# Tuning a nanobody against a bacterial DUF4364 protein

The starting design is a nanobody that sets all three CDR loops against its target, a bacterial DUF4364 family protein.

Target: MIIPNKVVSYKESIIFKMLKIISLKSERRISINDLYKKVSKFYDSIDEFIYSLDTLYLLNCIDVDFDKGEVIYANRD

Starting nanobody: QLQLVESGGGLVQAGGSMRLSCAASRNLNFYLVGWHRQAPGKQRELVAKIYFEITDYADSVKGRFTISRDNTKNTVYLQMNSLKVEDTAVYYCAATHPFTGETYWGQGTQVTVSS

Folding the sequences together gives this model.
């Protein structure tokens, strides 16, 4: 095992980080740059941030407007 | 298809500066764009990457190299300062679509740092 720490706290988990992105859903639409500025302190790398966006997109929690570089939060009725 | 062409490489003395350019055939705004390098006999390594305005660097180049972009020219740059002999490598530009994973590579440009 090469992992320096075998116990990962909840706040270091990808789920916690993804919930930080979801917590901004009241914005309805936010630029990727602005989103990162608001959540970057919870992420260790740009790769984790991109992974979180990809996962949320696959789960239908967000859409991405690639032309404008914006995240669009999924709405219900 | 996205085409990438690197330029700006050459011979430079240690302590010098050089700027590499990666010109794309179309807009790179959505892509994770990176500079990689491969020294003779070594594995290719990531040097710097940029996604929109978000940048990240390998520890070995932090403070010396700066990645930037000019979207009006579809070009990503690598400004290399305080060059060391260890920076000698072929430098490659790569663009990856973050959600599909499709990656496009340039041909590479040689950087040679002499003592």
């Amino acid at each position: 095992m090469i992992i320096p720490n075998k116990v990962v706290s909840y706040k270091e988990s990808i789920i916690f980080k993804m919930l930080k992105i979801i917590s901004l859903k009241s914005e309805r639409r936010i630029s990727i740059n602005d989103l990162y500025k608001k959540v970057s302190k919870f992420y260790d790398s740009i790769d984790e941030f991109i992974y979180s966006l990809d996962t949320l997109y696959l789960l239908n929690c967000i859409d991405v407007d690639f032309d404008k570089g914006e995240v669009i939060y999924a709405n219900r009725d | 298809q996205l085409q990438l062409v690197e330029s700006g490489g050459g011979l430079v003395q240690a302590g010098g500066s050089m700027r590499l350019s990666c010109a794309a055939s179309r807009n790179l705004n959505f892509y994770l764009v990176g500079w990689h390098r491969q020294a003779p006999g070594k594995q290719r390594e990531l040097v710097a990457k940029i996604y929109f305005e978000i940048t990240d660097y390998a520890d070995s180049v932090k403070g010396r190299f700066t990645i930037s972009r000019d979207n009006t020219k579809n070009t990503v740059y690598l400004q290399m300062n305080s060059l060391k002999v260890e920076d000698t490598a072929v430098y490659y530009c790569a663009a990856t679509h973050p959600f599909t994973g499709e990656t496009y590579w340039g041909q590479g440009t040689q950087v040679t740092v002499s003592s």

Numbering runs sequentially along each chain, without an antibody scheme. CDR2 covers the target's helical residues I32, Y36, I46, F49 and I50. CDR1 reaches the target's loop residue F66, while CDR3 lies against target D54, Y57 and F66. Nothing here is assayed: the structures and all effects on binding are a model's predictions.

## 1. Position 30

In CDR1, F30 rests against target F66. With F to P at position 30, is the nanobody predicted to bind less or more avidly?

Far more avidly, and this variant becomes the working design. P30 also touches target F66, so the contacts do not explain the gain. Proline may hold the loop in a useful shape.

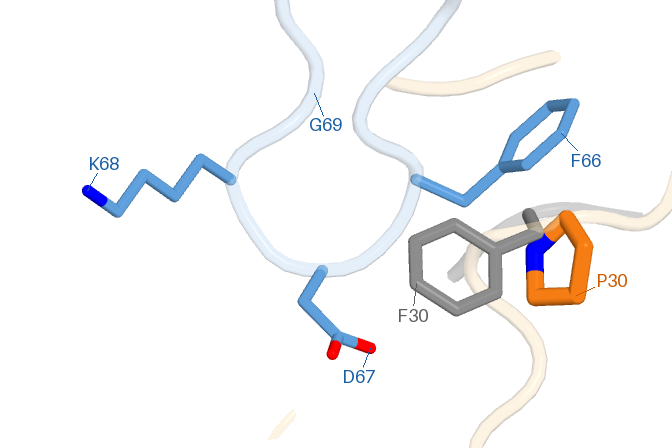
F to P at position 30 beside target F66, with the old side chain gray, the new one orange and target residues blue. In every panel, a dashed line is a polar contact in that particular model; the text counts only contacts that most of the models share.

## 2. Position 98

In CDR3, P98 touches target I50. How does P to V at position 98 affect the computed favorability of binding?

It goes up, and the mutation is kept. V98 meets both target I50 and F66, plausibly bridging two hydrophobic surfaces, though neighboring contacts shift too.

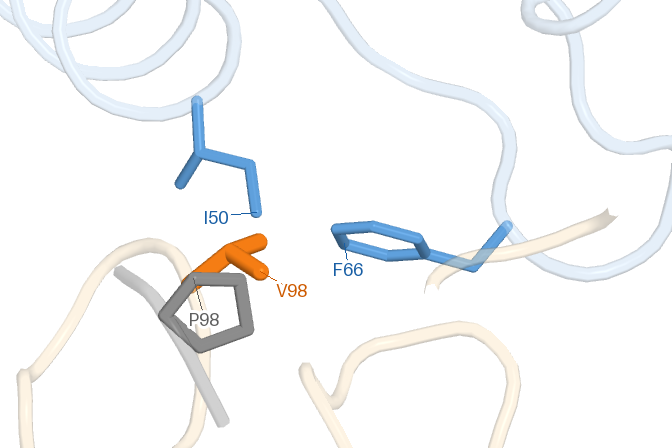
P to V at position 98, with target I50 and F66.

## 3. Position 51

CDR2's Y51 lies against target I32, I46 and I50. In what direction, if any, does Y to D at position 51 move predicted binding?

Sharply downward, so Y51 stays. The model finds no reliable placement for the variant. A short, charged side chain probably suits these three isoleucines poorly.

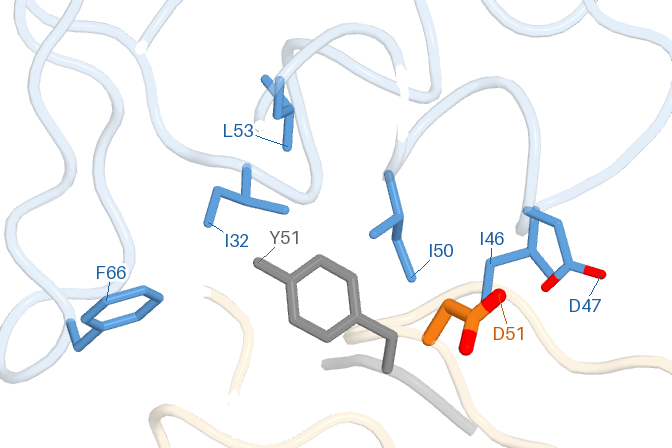
Y to D at position 51, overlaid on the earlier pose near target I32, I46 and I50.

## 4. Positions 54 and 98

The binder's I54 touches target Y36, I46 and F49, and its V98 touches target I50 and F66. Would the model prefer I to F at position 54 plus V to Y at position 98 over the working design?

No, the working design is predicted to bind far better. The variant has no convincing bound arrangement. Either larger ring could crowd the interface.

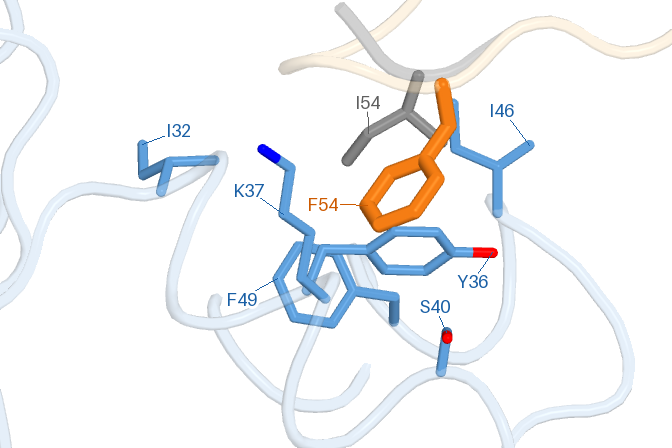
I to F at position 54, overlaid on the earlier pose near target Y36, I46 and F49.

## 5. Positions 52 and 98

CDR2's F52 contacts target I32 and G69, while binder V98 spans target I50 and F66. Are F to L at position 52 and V to S at position 98 worth keeping?

Not especially; predicted binding barely changes, and neither is adopted. L52 retains only target I32, and S98 merely grazes the target. The thinner contacts do not explain why binding holds up.

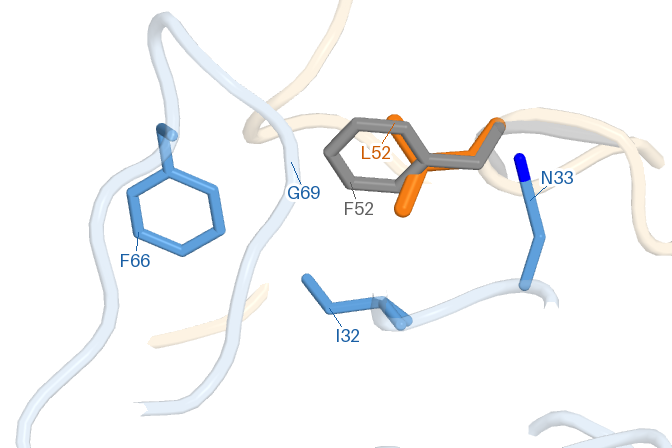
F to L at position 52, with target I32 and G69.

## 6. Positions 52 and 99

Binder F52 touches target I32 and G69; CDR3's F99 touches target D54, Y57, V64 and F66. With F to Y at position 52 and F to D at position 99, is modelled binding less or more avid?

More avid, and both are carried forward. Y52 keeps the ring's contacts and adds a hydrogen bond to the backbone of target F66. D99 loses its predecessor's packing and sits near the like charge of target D54. Tyrosine may outweigh an awkward aspartate, but this step cannot separate them.

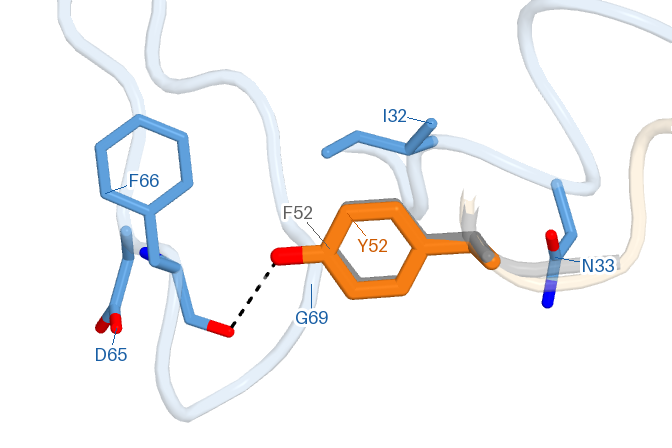
F to Y at position 52, with target I32, F66 and G69.

## 7. Position 51

Binder Y51 still covers target I32, I46 and I50. What does Y to I at position 51 do to the computed favorability of binding?

It drops steeply, and Y51 remains. I51 reaches only target I50, and CDR1 loses contacts with target F66. Hydrophobicity alone seems insufficient without the ring's reach.

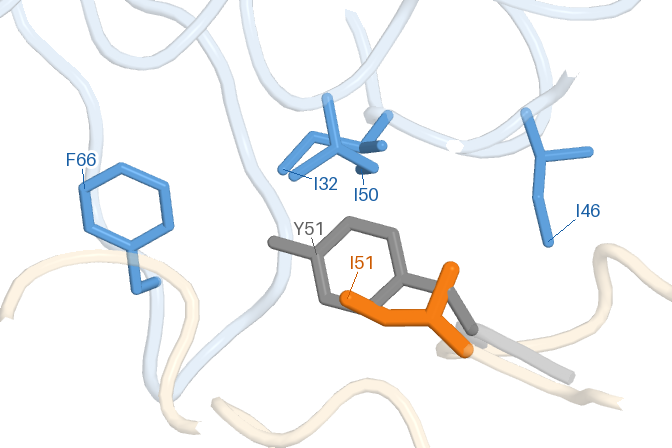
Y to I at position 51, with target I32, I46 and I50.

## 8. Positions 56 and 98

CDR2's D56 grazes target I46, and binder V98 meets target I50 and F66. Which way, if any, do D to H at position 56 and V to I at position 98 move predicted binding?

Far downward, so both are dropped. Each new residue touches the same partners as before, leaving the loss unexplained.

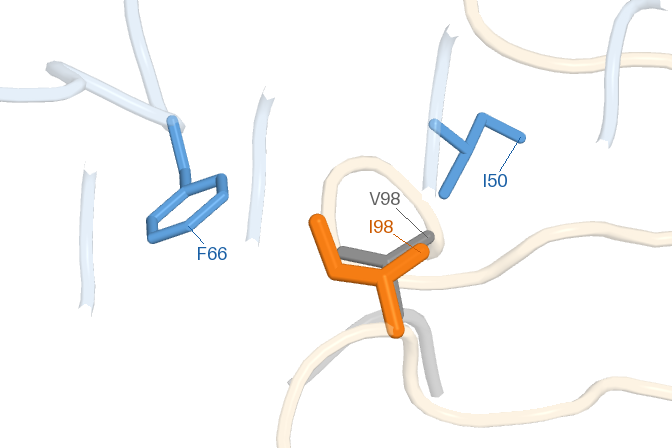
V to I at position 98, with target I50 and F66.

## 9. Positions 56 and 99

Binder D56 scarcely reaches target I46, and binder D99 sits near target D54. Is a variant with D to E at position 56 and D to R at position 99 preferred over the working design?

Yes, it is predicted to bind better, and it takes over. The longer E56 lies against target S45 and I46 and hydrogen-bonds to the latter's backbone, despite nearing the acidic target D47. R99 meets target Y57 and F66 and forms a salt bridge with target D63. Added reach and better charge pairing may both contribute.

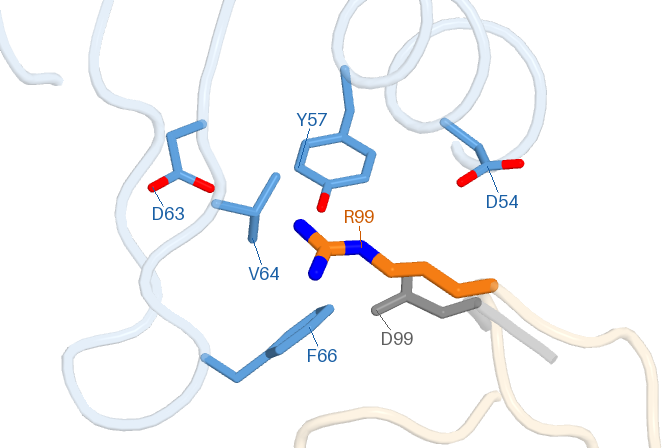
D to R at position 99, with target D54, Y57, D63 and F66.

## 10. Position 52

Binder Y52 touches target I32, F66 and G69 and hydrogen-bonds to the F66 backbone. Is Y to N at position 52 worth adopting?

No, predicted binding declines. N52 keeps only target I32, and binder R99 loses its salt bridge. Asparagine is polar but probably too short to stand in for tyrosine.

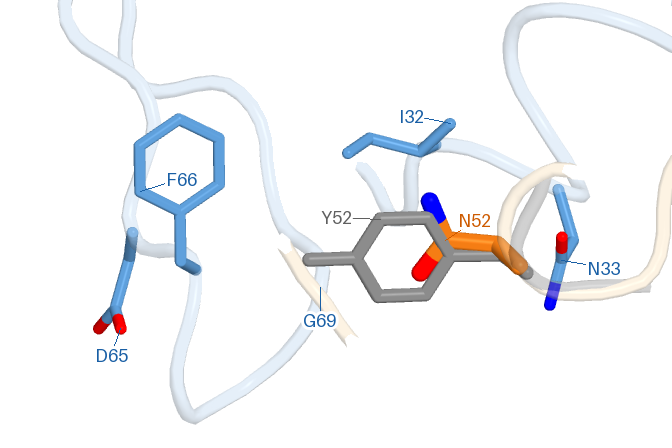
Y to N at position 52, with target I32, F66 and G69.

## 11. Position 55

CDR2's T55 only brushes target I46. Does T to Y at position 55 make modelled binding less or more avid?

It is about equally avid, so T55 stays. Y55 hardly engages target I46 either. Binder R99 loses its salt bridge to target D63, suggesting that this pairing is not decisive.

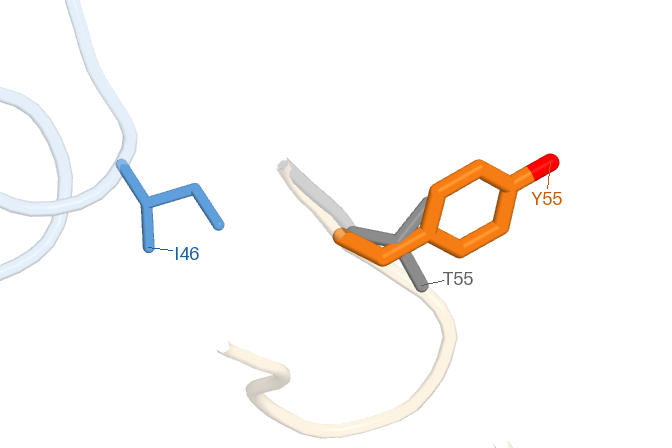
T to Y at position 55, with target I46.

## 12. Positions 56 and 99

Binder E56 engages target S45 and I46; binder R99 engages target Y57, D63 and F66. How do E to D at position 56 and R to F at position 99 affect the computed favorability of binding?

It goes down, and the working design stands. D56 loses the backbone hydrogen bond, while F99 lies against target D54, Y57, V64 and F66 without a salt bridge. Either polar loss could contribute.

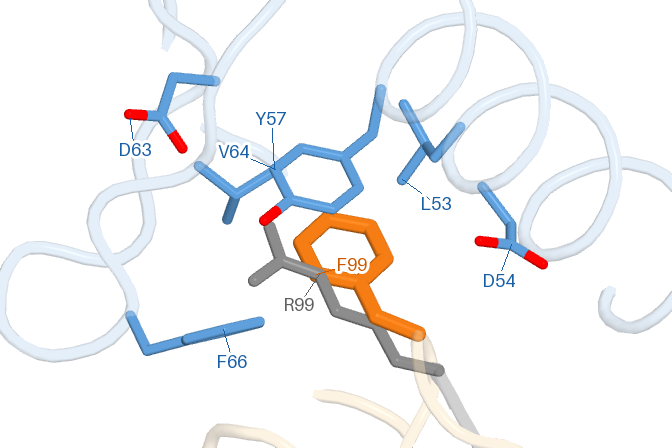
R to F at position 99, with target D54, Y57, D63, V64 and F66.

## 13. Position 55

Binder T55 remains at the fringe of target I46. In what direction, if any, does T to W at position 55 move predicted binding?

It stays roughly put, and T55 is retained. Even W55 only skims target I46, although binder E53 gains a hydrogen bond to target N33. Extra bulk here apparently finds little to hold.

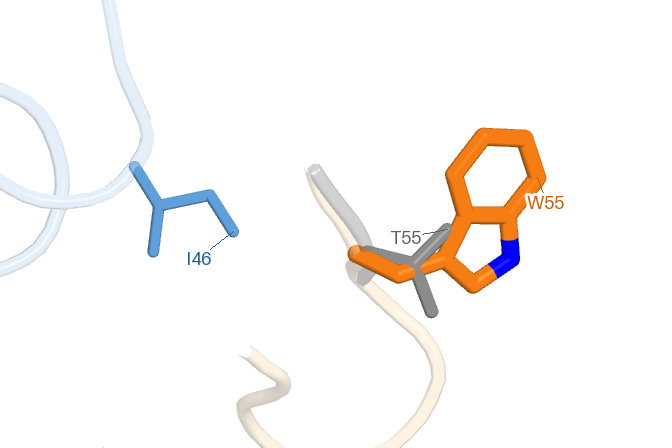
T to W at position 55, with target I46.

## 14. Positions 30 and 54

Binder P30 touches target F66, and binder I54 sits among target Y36, I46 and F49. Would the model prefer P to I at position 30 with I to V at position 54?

No, the working design is predicted to bind better. I30 still touches target F66, but V54 no longer reaches target F49. Looser packing or a more flexible CDR1 could be responsible.

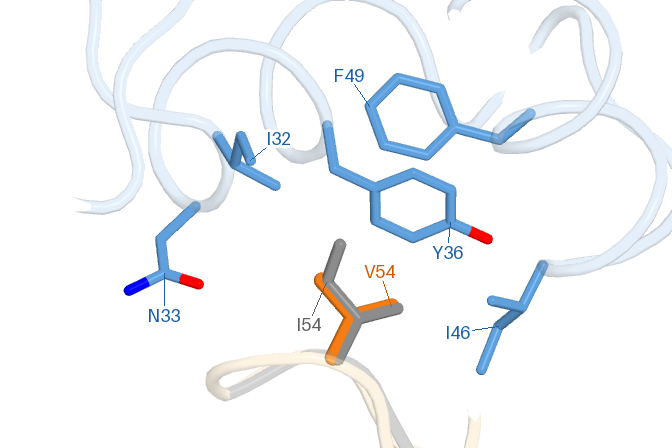
I to V at position 54, with target Y36, I46 and F49.

## 15. Positions 29 and 30

CDR1's N29 and P30 both touch target F66, with N29 hydrogen-bonding to its backbone. Are N to S at position 29 and P to F at position 30 worth keeping?

No, computed binding weakens. Those contacts survive, while binder R99 switches its salt bridge from target D63 to D54. The decline fits the benefit of proline in step 1, though S29 may also contribute.

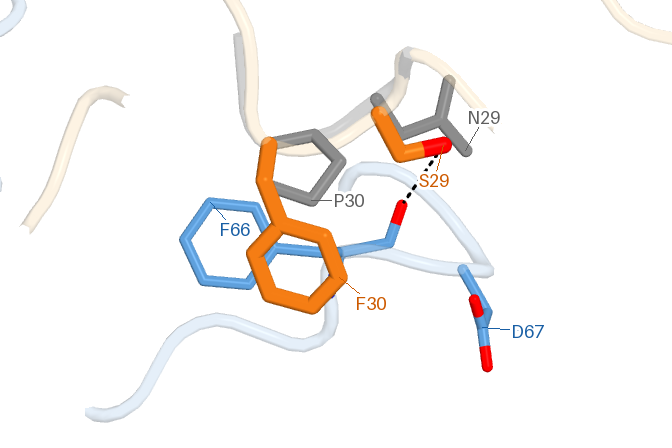
N to S at position 29 and P to F at position 30, with target F66 and D67.

## 16. Positions 29 and 52

Binder N29 and Y52 both hydrogen-bond to the backbone of target F66. With N to D at position 29 and Y to D at position 52, is predicted binding less or more avid?

Far less avid, and neither is kept. The model cannot place the variant with confidence. Aspartate side chains normally cannot donate hydrogen bonds, and the nearby target D65 and D67 may repel them.

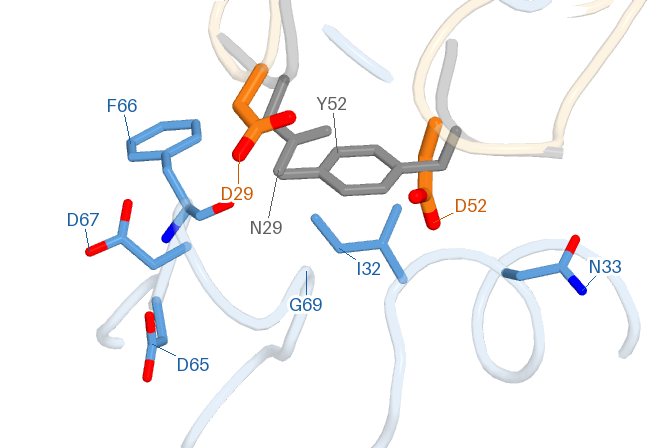
N to D at position 29 and Y to D at position 52, overlaid on the earlier pose near target D65, F66 and D67.

## 17. Position 98

Binder V98 rests against target I50 and F66. How does V to F at position 98 affect the computed favorability of binding?

It falls, so V98 stays. F98 adds contacts with target L53 and D54, but binder R99 loses target D63 and F66. The ring seems to gain surface at its neighbor's expense.

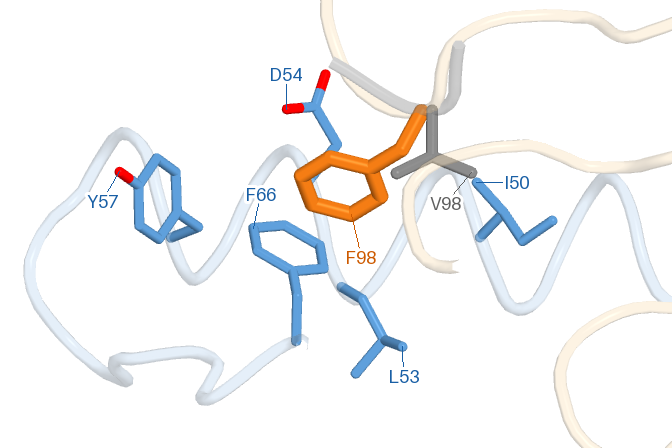
V to F at position 98, with target I50, L53, D54 and F66.

## 18. Position 52

Binder Y52 spans target I32, F66 and G69. Which way, if any, does Y to G at position 52 move predicted binding?

Steeply downward, so Y52 remains. G52 only grazes target N33. Losing the ring's packing and hydrogen bond is the likely cause, and glycine may also loosen the loop.

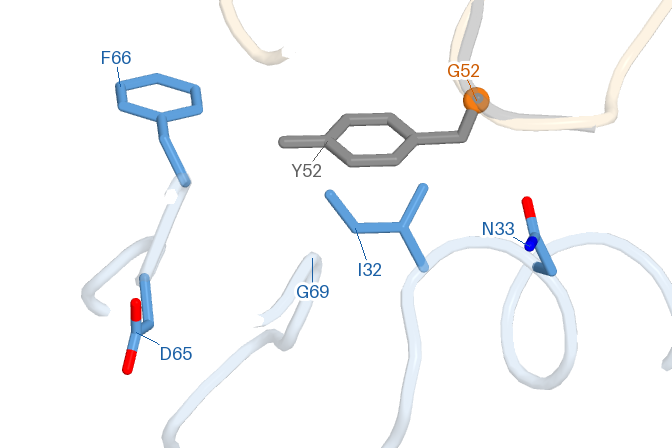
Y to G at position 52, with target I32, N33, F66 and G69.

## What the predictions favor

The best design is that of step 9, predicted to bind far better than the start, with a confidently modelled interface. It differs from the start in carrying P30, Y52, E56, V98 and R99.

Final nanobody: QLQLVESGGGLVQAGGSMRLSCAASRNLNPYLVGWHRQAPGKQRELVAKIYYEITEYADSVKGRFTISRDNTKNTVYLQMNSLKVEDTAVYYCAATHVRTGETYWGQGTQVTVSS

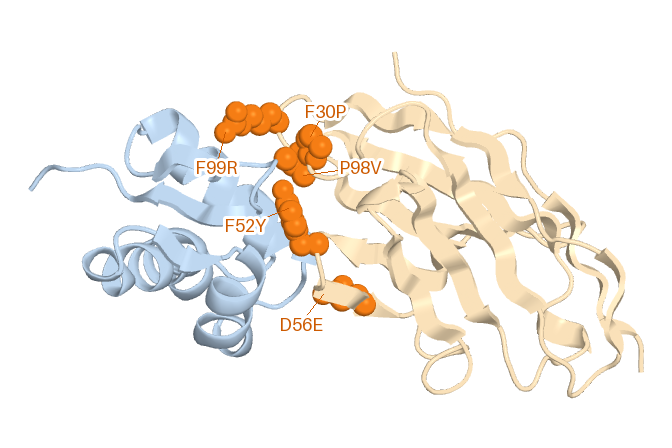
The final complex, with the target pale blue, the binder pale orange and the side chains that differ from the start as orange spheres.

The predictions favor a binder that covers the target's helical isoleucines and surrounds its F66. In CDR2, that means tyrosine at 51 for broad packing, and tyrosine at 52 for packing plus a backbone hydrogen bond. Around target F66, they favor proline at binder position 30 and a compact side chain such as valine at 98.

Isoleucine at 54, glutamate at 56 and arginine at 99 appear to supply useful reach, though they are judged only through paired mutations. Position 55 tolerates large rings without predicted benefit.

The predictions argue against aspartate or isoleucine at 51, small or short polar residues at 52, and aromatic bulk at 98, where more contacts need not mean a better fit.